The target is limonene-1,2-epoxide hydrolase, whose residues appear here without a prefix: MSAEEVVRAEIAAWGRNDVDEVMSHFADDATFFIGPEYPELAGRDAIQQIMKAFFARGKCVDLEIRHLAVTGNVVLMERFDHWIVEGKQKSWPVMGAYEVRDGKITAWREYFFTPPED

The starting binder is an antibody Fv, with its heavy (H:) and light (L:) chains each numbered sequentially: VH: EVQLVESGAEVKKPGSSVKVSCKASGDTFKRSAFSWVRQAPGQGLEWMGGINLFRGTTNYAQKFQGRVTITADESTSTAYMELSSLRSEDTAVYYCARDQLFGMGPIFVVVADQVWGQGTTVTVSS VL: QSALTQPASVSGSLGQSVTISCTGSSSEIGDDNFISWYQQHPGKAPNLMIYDNVRRSGVSNRFSGSKSGNTASLTISGLQAEDEADYYCSSYDSSDIYVFGGGTKLTVL

In silico complex, binder last:
């Protein structure tokens, strides 16, 4: 699978709310970064723990890809995430970068502002 | 790194109240959840309650409902636990513990990066 | 008190492995619960070792956690004298509620 195909499959898996399917796209030594104020998660187990926690807190409706660009094994995207959290619809923009090797995501970096509560 | 410093030991009479403070260092106070856990001499750990500073919610263990109040003051980066109507069986070490919240947009979850205070001994005697 | 059940004590010889169990209801040890393991030496605050199968930074890989059905397990391999301590499990869910087990005293023979 190309880097784009791997990342599109991983993004689509979120809409099915299946932690195991999402995690199937990650390498064992993958990293996950979601901002300078949070520690970077290292390793598949740490990432899975956080993914499990997100799916326990809300339901993903869709991770809407708006634009995508590929440079080598790096996928860049503008995304709009749609969730139901505590019974309320929440949506927010995200910029993401993904590094892919051997058909698995080896690094996932996300950039967003935390929106205020409604 | 983040450190939690609790207030000093207290000796109290039955029927009185105690308020224990837990001052957090660093700039992550808003992205924190604080728990209060006590341990009577020779006994196990007992969760009393906690406060989630992002959601602005408090939760209490059923056993302490009505006697415990947990609050926080963002301006001083300090969490508080007040236990009222003290009895001799409330003699214990009282710990605060902080969980960092990990956020993705408006969704905040607990990160396994828990820090504990040194404990505050509260002795209730006549 | 909704209690997580742990054995009161376990023992093992130096260099061996030991497993400490933590059993609860399906609402305490379910798929959406996070089970943690704490080590506590006498006179010290508890120390978080494992959060839902993830070791804290600096925790030896001799410590591992697992969960199956309504039982969580802490396994300590290659027992060392300093592993002698009290061990607690806890359960946490998205309602921001923690529940602790009664604790297990580990004796290293």
């Amino acid at each position: 699978m190309s880097a784009e195909e791997v990342v599109r499959a991983e993004i689509a898996a979120w809409g099915r709310n299946d932690v195991d399917e999402v995690m199937s796209h990650f390498a064992d030594d993958a990293t996950f970064f979601i901002g300078p104020e949070y520690p970077e998660l290292a390793g598949r187990d740490a990432i899975q723990q956080i993914m499990k926690a997100f799916f326990a807190r809300g339901k993903c409706v869709d991770l809407e890809i708006r634009h995508l660009a590929v440079t080598g094994n790096v996928v860049l995207m503008e995304r709009f995430d749609h969730w139901i959290v505590e019974g309320k619809q929440k949506s927010w923009p995200v910029m993401g970068a993904y590094e892919v090797r051997d058909g698995k995501i080896t690094a996932w970096r996300e950039y967003f502002f935390t929106p205020p509560e409604d | 790194e983040v450190q939690l410093v609790e207030s000093g030991a207290e000796v109290k009479k039955p029927g009185s109240s105690v308020k224990v403070s837990c001052k957090a260092s660093g700039d992550t106070f808003k992205r924190s959840a604080f728990s209060w856990v006590r341990q009577a001499p020779g006994q196990g750990l007992e969760w009393m309650g906690g406060i989630n500073l992002f959601r602005g919610t408090t939760n209490y263990a059923q056993k302490f409902q009505g006697r415990v109040t947990i609050t926080a003051d963002e301006s001083t980066s300090t969490a508080y636990m007040e236990l009222s109507s003290l009895r001799s069986e409330d003699t214990a070490v009282y710990y605060c513990a902080r969980d960092q919240l990990f956020g993705m947009g408006p969704i905040f979850v607990v990160v396994a990066d828990q820090v504990w205070g040194q404990g505050t001994t509260v002795t209730v005697s006549s | 008190q909704s209690a997580l059940t742990q054995p009161a004590s376990v023992s093992g010889s130096l260099g061996q492995s030991v497993t400490i169990s933590c059993t609860g209801s399906s609402s305490e040890i379910g798929d959406d619960n996070f089970i943690s393991w704490y080590q506590q030496h006498p006179g010290k605050a508890p120390n978080l070792m494992i959060y839902d199968n993830v070791r804290r930074s600096g925790v030896s890989n001799r410590f591992s956690g697992s969960k199956s059905g309504n039982t969580a397990s802490l396994t300590i391999s290659g027992l060392q004298a300093e592993d002698e301590a009290d061990y607690y499990c806890s359960s946490y869910d998205s309602s921001d509620i923690y529940v602790f087990g009664g604790g297990t005293k580990l004796t290293v023979l």

Every structure and binding outcome below is a computational prediction, and none comes from an experiment.

What happens when H:R55Y puts a tyrosine in place of an arginine in CDR-H2?

Result: The predicted effect is positive, and this variant becomes the running best. The arginine forms a salt bridge with E86 but also sits close to the target's positively charged R57. Tyrosine rests against both, and L:S94 gains a hydrogen bond to the backbone of A56. Relief from the repulsion probably outweighs the lost salt bridge.

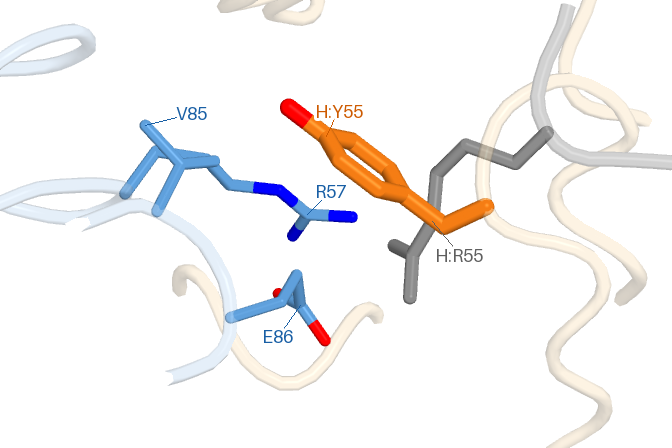
H:R55Y with the old side chain in gray, the new one in orange, and target residues R57, V85 and E86 in blue. Only one of the repeated predictions is pictured each time, with dashes for its possible hydrogen bonds; a bond that most other predictions lack is treated as absent in the text.

How does the design respond to L:N33D, which adds a negative charge to CDR-L1?

Result: The predicted effect is neutral, so the running best stands. Both residues hydrogen-bond to K52 through their own backbone, which may be why the side chain matters little.

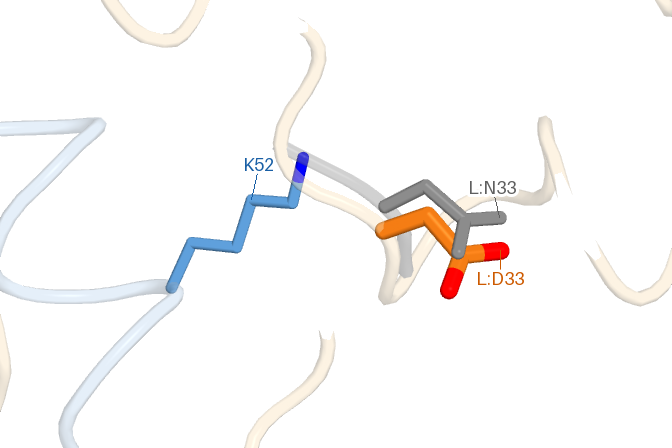
L:N33D beside the target's K52.

What about L:F34D, which trades the neighboring aromatic ring for an acid?

Result: The predicted effect is strongly negative. Phenylalanine lies against K52 and A53, whereas aspartate finds no lasting contact, and L:S94 loses its hydrogen bonds to A56 and R57. Despite the nearby lysine, this spot seems to need a nonpolar surface more than an opposite charge.

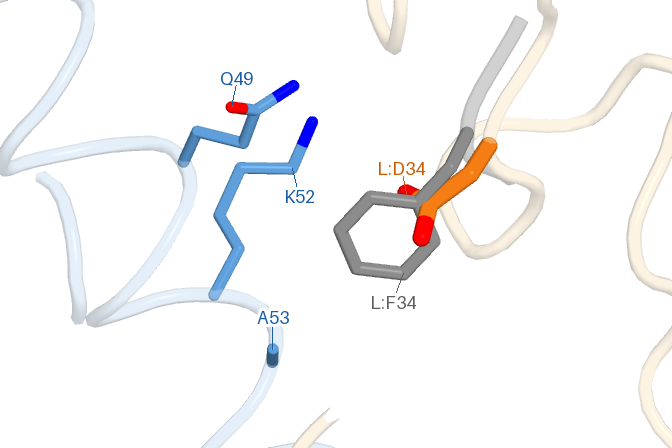
L:F34D with target residues Q49, K52 and A53.

What comes of combining H:Y55W in CDR-H2, H:P106W in CDR-H3, L:F34V in CDR-L1 and L:D96Q in CDR-L3?

Result: Together they have a large negative predicted effect. The variant cannot be placed reliably on the target, so its contacts offer no explanation. The substitutions remove the charge that pairs L:D96 with R57 and reshape side chains that touch R57, E86, K90, W92, K52 and A53, but none can be blamed individually.

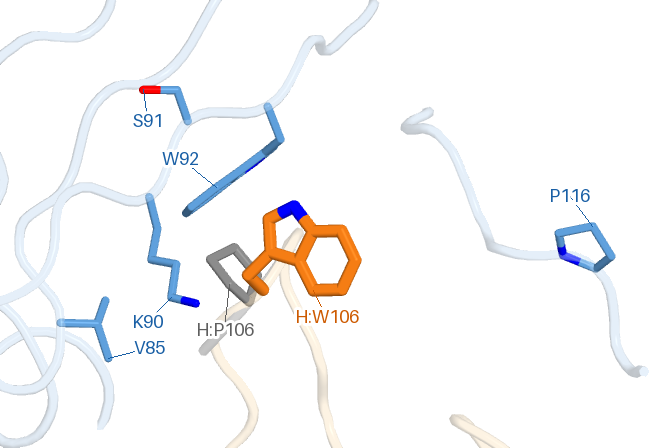
H:P106W among target residues V85, K90, S91, W92 and P116.

How does H:P106G, a swap from rigid proline to flexible glycine in CDR-H3, play out?

Result: The predicted effect is positive, and the glycine joins H:Y55 in the running best. Proline presses against K90 and W92, while glycine only grazes them and V85. Elsewhere, H:Y55 gains contact with V85, H:M104 with F112, and L:Y92 forms a hydrogen bond to R57. A smaller, more pliable residue may let the surrounding interface settle.

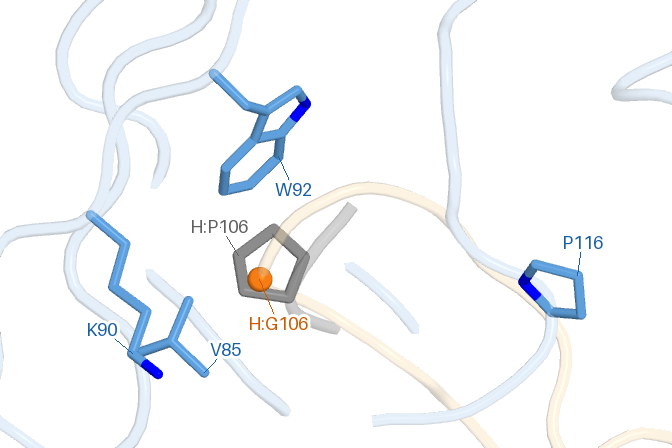
H:P106G near target residues V85, K90, W92 and P116.

What if H:T57R in CDR-H2 accompanies three phenylalanines in CDR-H3, from H:M104F, H:I107F and H:V111F?

Result: This set has a negative predicted effect and is dropped. The rings keep the old contacts and add more: H:F104 reaches I34 and W92, H:F107 reaches G58, and H:F111 reaches P39 and L41. Where threonine brushes E86, H:R57 forms a salt bridge with it, but also approaches the target's own R57. Repulsion or crowding could be responsible, and this variant cannot separate them.

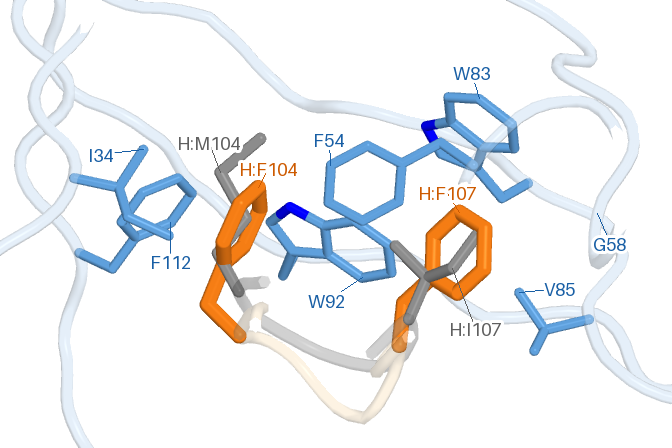
H:I107F and H:M104F with target residues I34, F54, G58, W83, V85, W92 and F112.

What does H:G103Y do by giving a CDR-H3 glycine a large side chain?

Result: Its predicted effect is strongly negative. Glycine lies in light contact with I34, Y38, F54 and F112. Tyrosine leans on Y38 and P115 and makes a backbone hydrogen bond to Y38, while H:F108 also reaches P115. These added contacts do not explain the loss, but the loop may need a backbone shape that glycine adopts most easily.

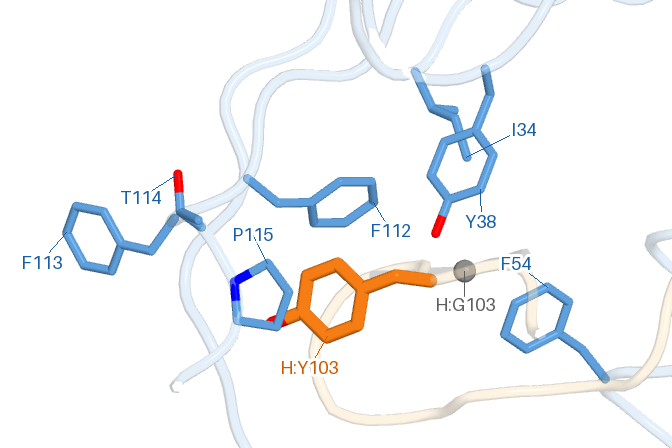
H:G103Y with target residues including I34, Y38, F54, F112 and P115.

How does one extra carbon in CDR-L2, from L:V54I, affect the design?

Result: Predicted binding is essentially unchanged, and the running best keeps valine. Isoleucine retains the contact with Q49 and extends to D45. Over at R57, a contact from L:S94 appears as the hydrogen bond from L:Y92 disappears.

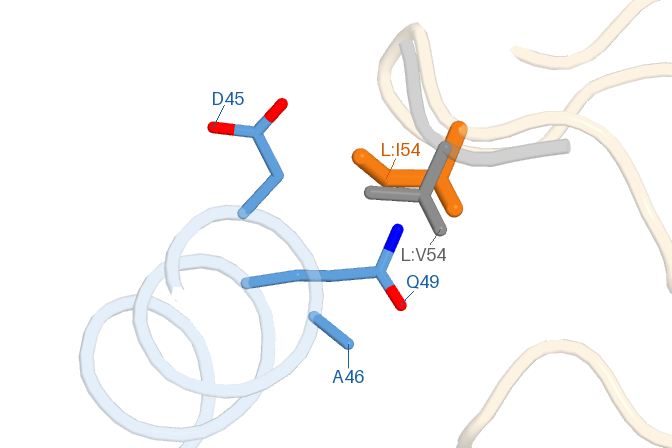
L:V54I next to target residues D45, A46 and Q49.

What follows when L:D52H replaces an aspartate in the same loop with histidine?

Result: The predicted effect is negative. Aspartate sits against Q49 and K52 and forms a salt bridge with the lysine, whereas histidine merely skims Q49. L:N33 and L:F34 also let go of K52, and L:F34 of A56, suggesting that the charge pair helps seat this part of the light chain.

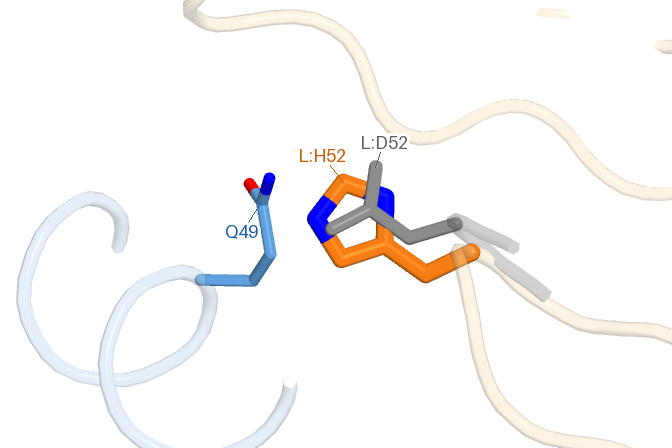
L:D52H by the target's Q49, with the old binder overlaid on the new pose.

And H:G103A, which adds just a methyl group to CDR-H3?

Result: The predicted effect is large and negative. Alanine makes firmer contact with Y38 than glycine does, but H:M104 loses F112 and H:V111 loses I50. Since both alanine and tyrosine do so poorly, the position probably depends on glycine's backbone freedom or its lack of bulk.

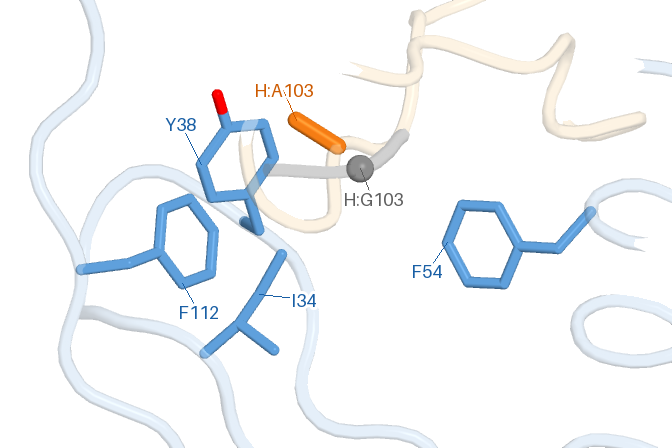
H:G103A amid target residues I34, Y38, F54 and F112.

How does a larger aromatic ring fare in CDR-L1, with L:F34W?

Result: The substitution has a negative predicted effect. Phenylalanine spans K52, A53 and A56, but tryptophan keeps only A53. K52 also loses its salt bridge with L:D52 and its hydrogen bond with L:N33. Taken with the aspartate variant, this suggests that both the size and the nonpolar character of phenylalanine suit this helix.

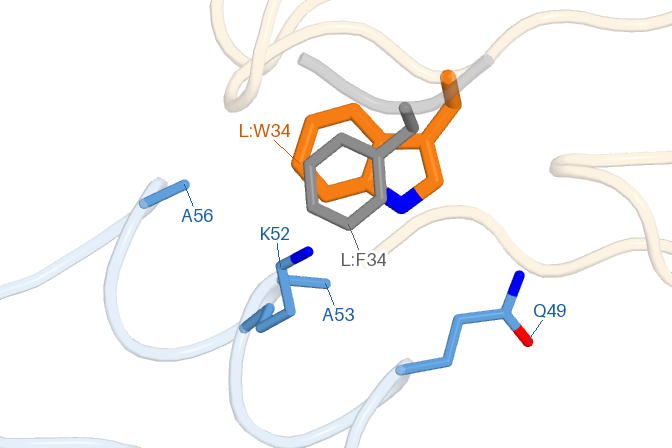
L:F34W with target residues Q49, K52, A53 and A56.

What happens with H:M104R and H:G106V in CDR-H3, plus L:V54H and L:D96S in the light chain?

Result: The combined predicted effect is strongly negative. In place of methionine's contact with F112, H:R104 lies among W14, F54 and W108, forming salt bridges with D81 and E110 but nearing the positive R79. H:V106 meets K90, W92 and P115, L:H54 stays on Q49, and L:S96 reduces the R57 salt bridge to a hydrogen bond. Some contacts with E86 and K52 also vanish. Burying a charge among aromatic rings is one plausible cost of several.

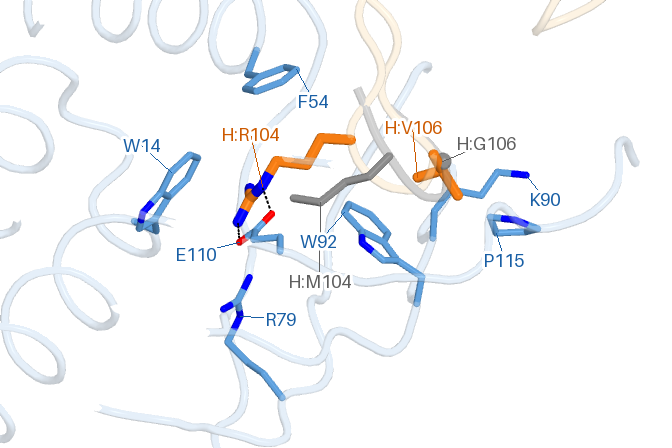
H:M104R and H:G106V with target residues W14, F54, R79, K90, W92, E110 and P115.

What does H:G106W, a tryptophan in CDR-H3, do on its own?

Result: Here the predicted effect is negative. Tryptophan makes solid contact with K90 and W92, which glycine hardly reaches, and with P115, while L:S94 picks up R57. Glycine thus outperforms both proline and tryptophan, so freedom in the loop may count for more here than side-chain packing.

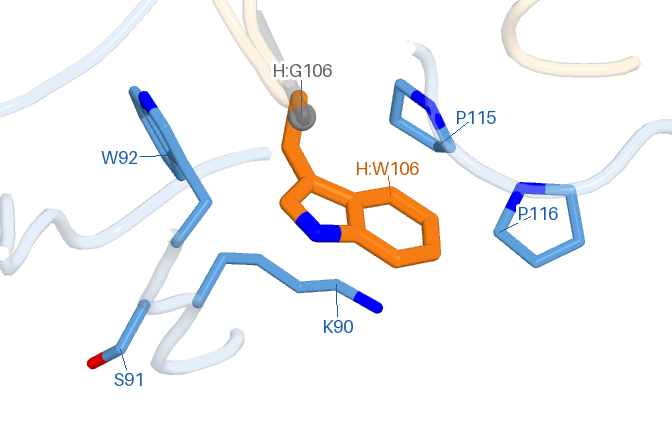
H:G106W against target residues K90, S91, W92, P115 and P116.

What about lengthening a valine farther along CDR-H3, with H:V111I?

Result: The predicted effect is neutral, and valine stays. Either side chain rests on I50, and the extra carbon finds no new partner.

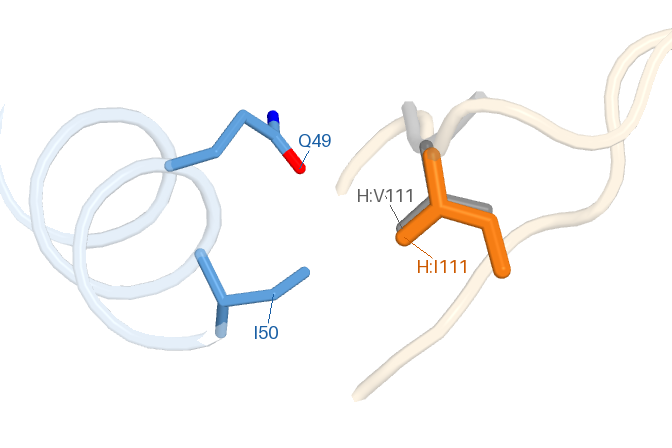
H:V111I beside target residues Q49 and I50.

How does H:M104I, which exchanges a flexible CDR-H3 side chain for a branched one, turn out?

Result: There is no appreciable predicted effect, so methionine remains. Isoleucine keeps F112 and adds F32, I34 and F54, while the binder's H:F54 gains T114. This largely aromatic pocket appears to accept either nonpolar residue, with no benefit from the added contacts.

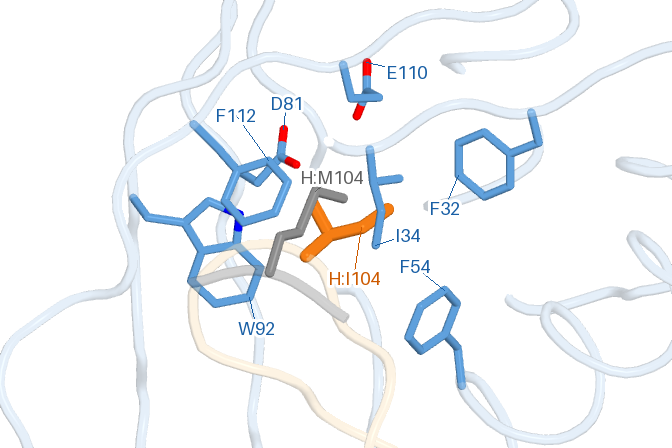
H:M104I with target residues including F32, I34, F54 and F112.

What comes of making H:L101T, H:F108L and H:D113I in CDR-H3 together with L:V54I in CDR-L2?

Result: The predicted effect is strongly positive, and all four substitutions enter the running best. Before and after, H:101 only brushes Y38, H:108 only brushes Y38 and R57, and H:113 has no stable target contact. At L:54, contact shifts from Q49 to the nonpolar A46 and I50. H:Q100 and H:F102 gain P39, and the backbone of H:G106 hydrogen-bonds to K90, while H:V111 loses I50 and both L:N33 and L:F34 lose K52.

L:V54I is neutral alone, so the gain seems to need one or more of the heavy-chain changes. They may act indirectly, by altering how the loop sits.

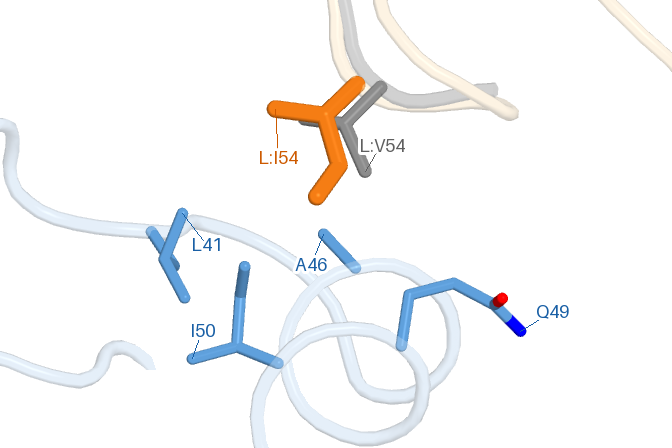
L:V54I with target residues L41, A46, Q49 and I50, and the old binder overlaid on the new pose.

How does CDR-H3 respond to H:F102I, H:G105S, H:I107L and H:L108F together?

Result: The predicted effect is strongly negative, and none is kept. H:I102 retains P39, I50 and F54 but gives up the ring's contacts with I34, Y38 and L41, while H:L107 loses V85 and W92. H:S105 hydrogen-bonds to D81, where glycine only skims W92 and F112, and H:108 stays peripheral. H:M104 shifts from F112 to W108, H:Q100 loses P39, and H:G106 loses its bond to K90. Thinner hydrophobic packing is a likely cause, though no single substitution is isolated.

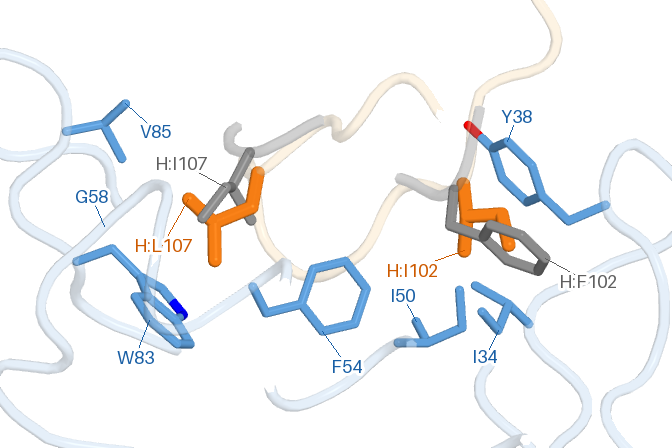
H:F102I and H:I107L with target residues including I34, Y38, I50, F54, W83 and V85.

The best design overall carries H:R55Y, H:L101T, H:P106G, H:F108L, H:D113I and L:V54I. Its interface is modelled with confidence, and its predicted binding is far better than that of the starting design.

Its sequence is: VH: EVQLVESGAEVKKPGSSVKVSCKASGDTFKRSAFSWVRQAPGQGLEWMGGINLFYGTTNYAQKFQGRVTITADESTSTAYMELSSLRSEDTAVYYCARDQTFGMGGILVVVAIQVWGQGTTVTVSS VL: QSALTQPASVSGSLGQSVTISCTGSSSEIGDDNFISWYQQHPGKAPNLMIYDNIRRSGVSNRFSGSKSGNTASLTISGLQAEDEADYYCSSYDSSDIYVFGGGTKLTVL

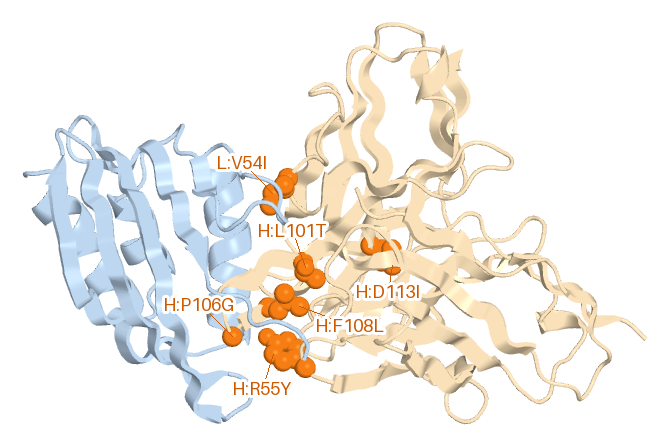
The final complex, with the target in pale blue, the binder in pale orange, and side chains that differ from the start as orange spheres.

Against this target, the predictions favor a hydrophobic CDR-H3 with well-placed glycines. The ring of H:F102 covers I34, Y38, P39, L41, I50 and F54, the branched H:I107 lies against F54, R57, W83, V85 and W92, and H:V109 adds A53, F54 and R57. The case for these three rests mainly on contacts, since none is varied alone. H:104 suits a nonpolar methionine or isoleucine, while H:103 and H:106 do best as glycines, whose backbones bond to Y38 and K90.

Around that core, the predictions favor an uncharged tyrosine at H:55, a phenylalanine at L:34 against the helix bearing A53, and aspartate over histidine at L:52. The best design also keeps L:D96 paired with R57, and H:T101, H:L108, H:I113 and L:I54 are supported as a set. The changes to avoid are a side chain at H:103, bulk at H:106, an acid or an oversized ring at L:34, and probably positive charge near the target's R57 or inside its aromatic pocket.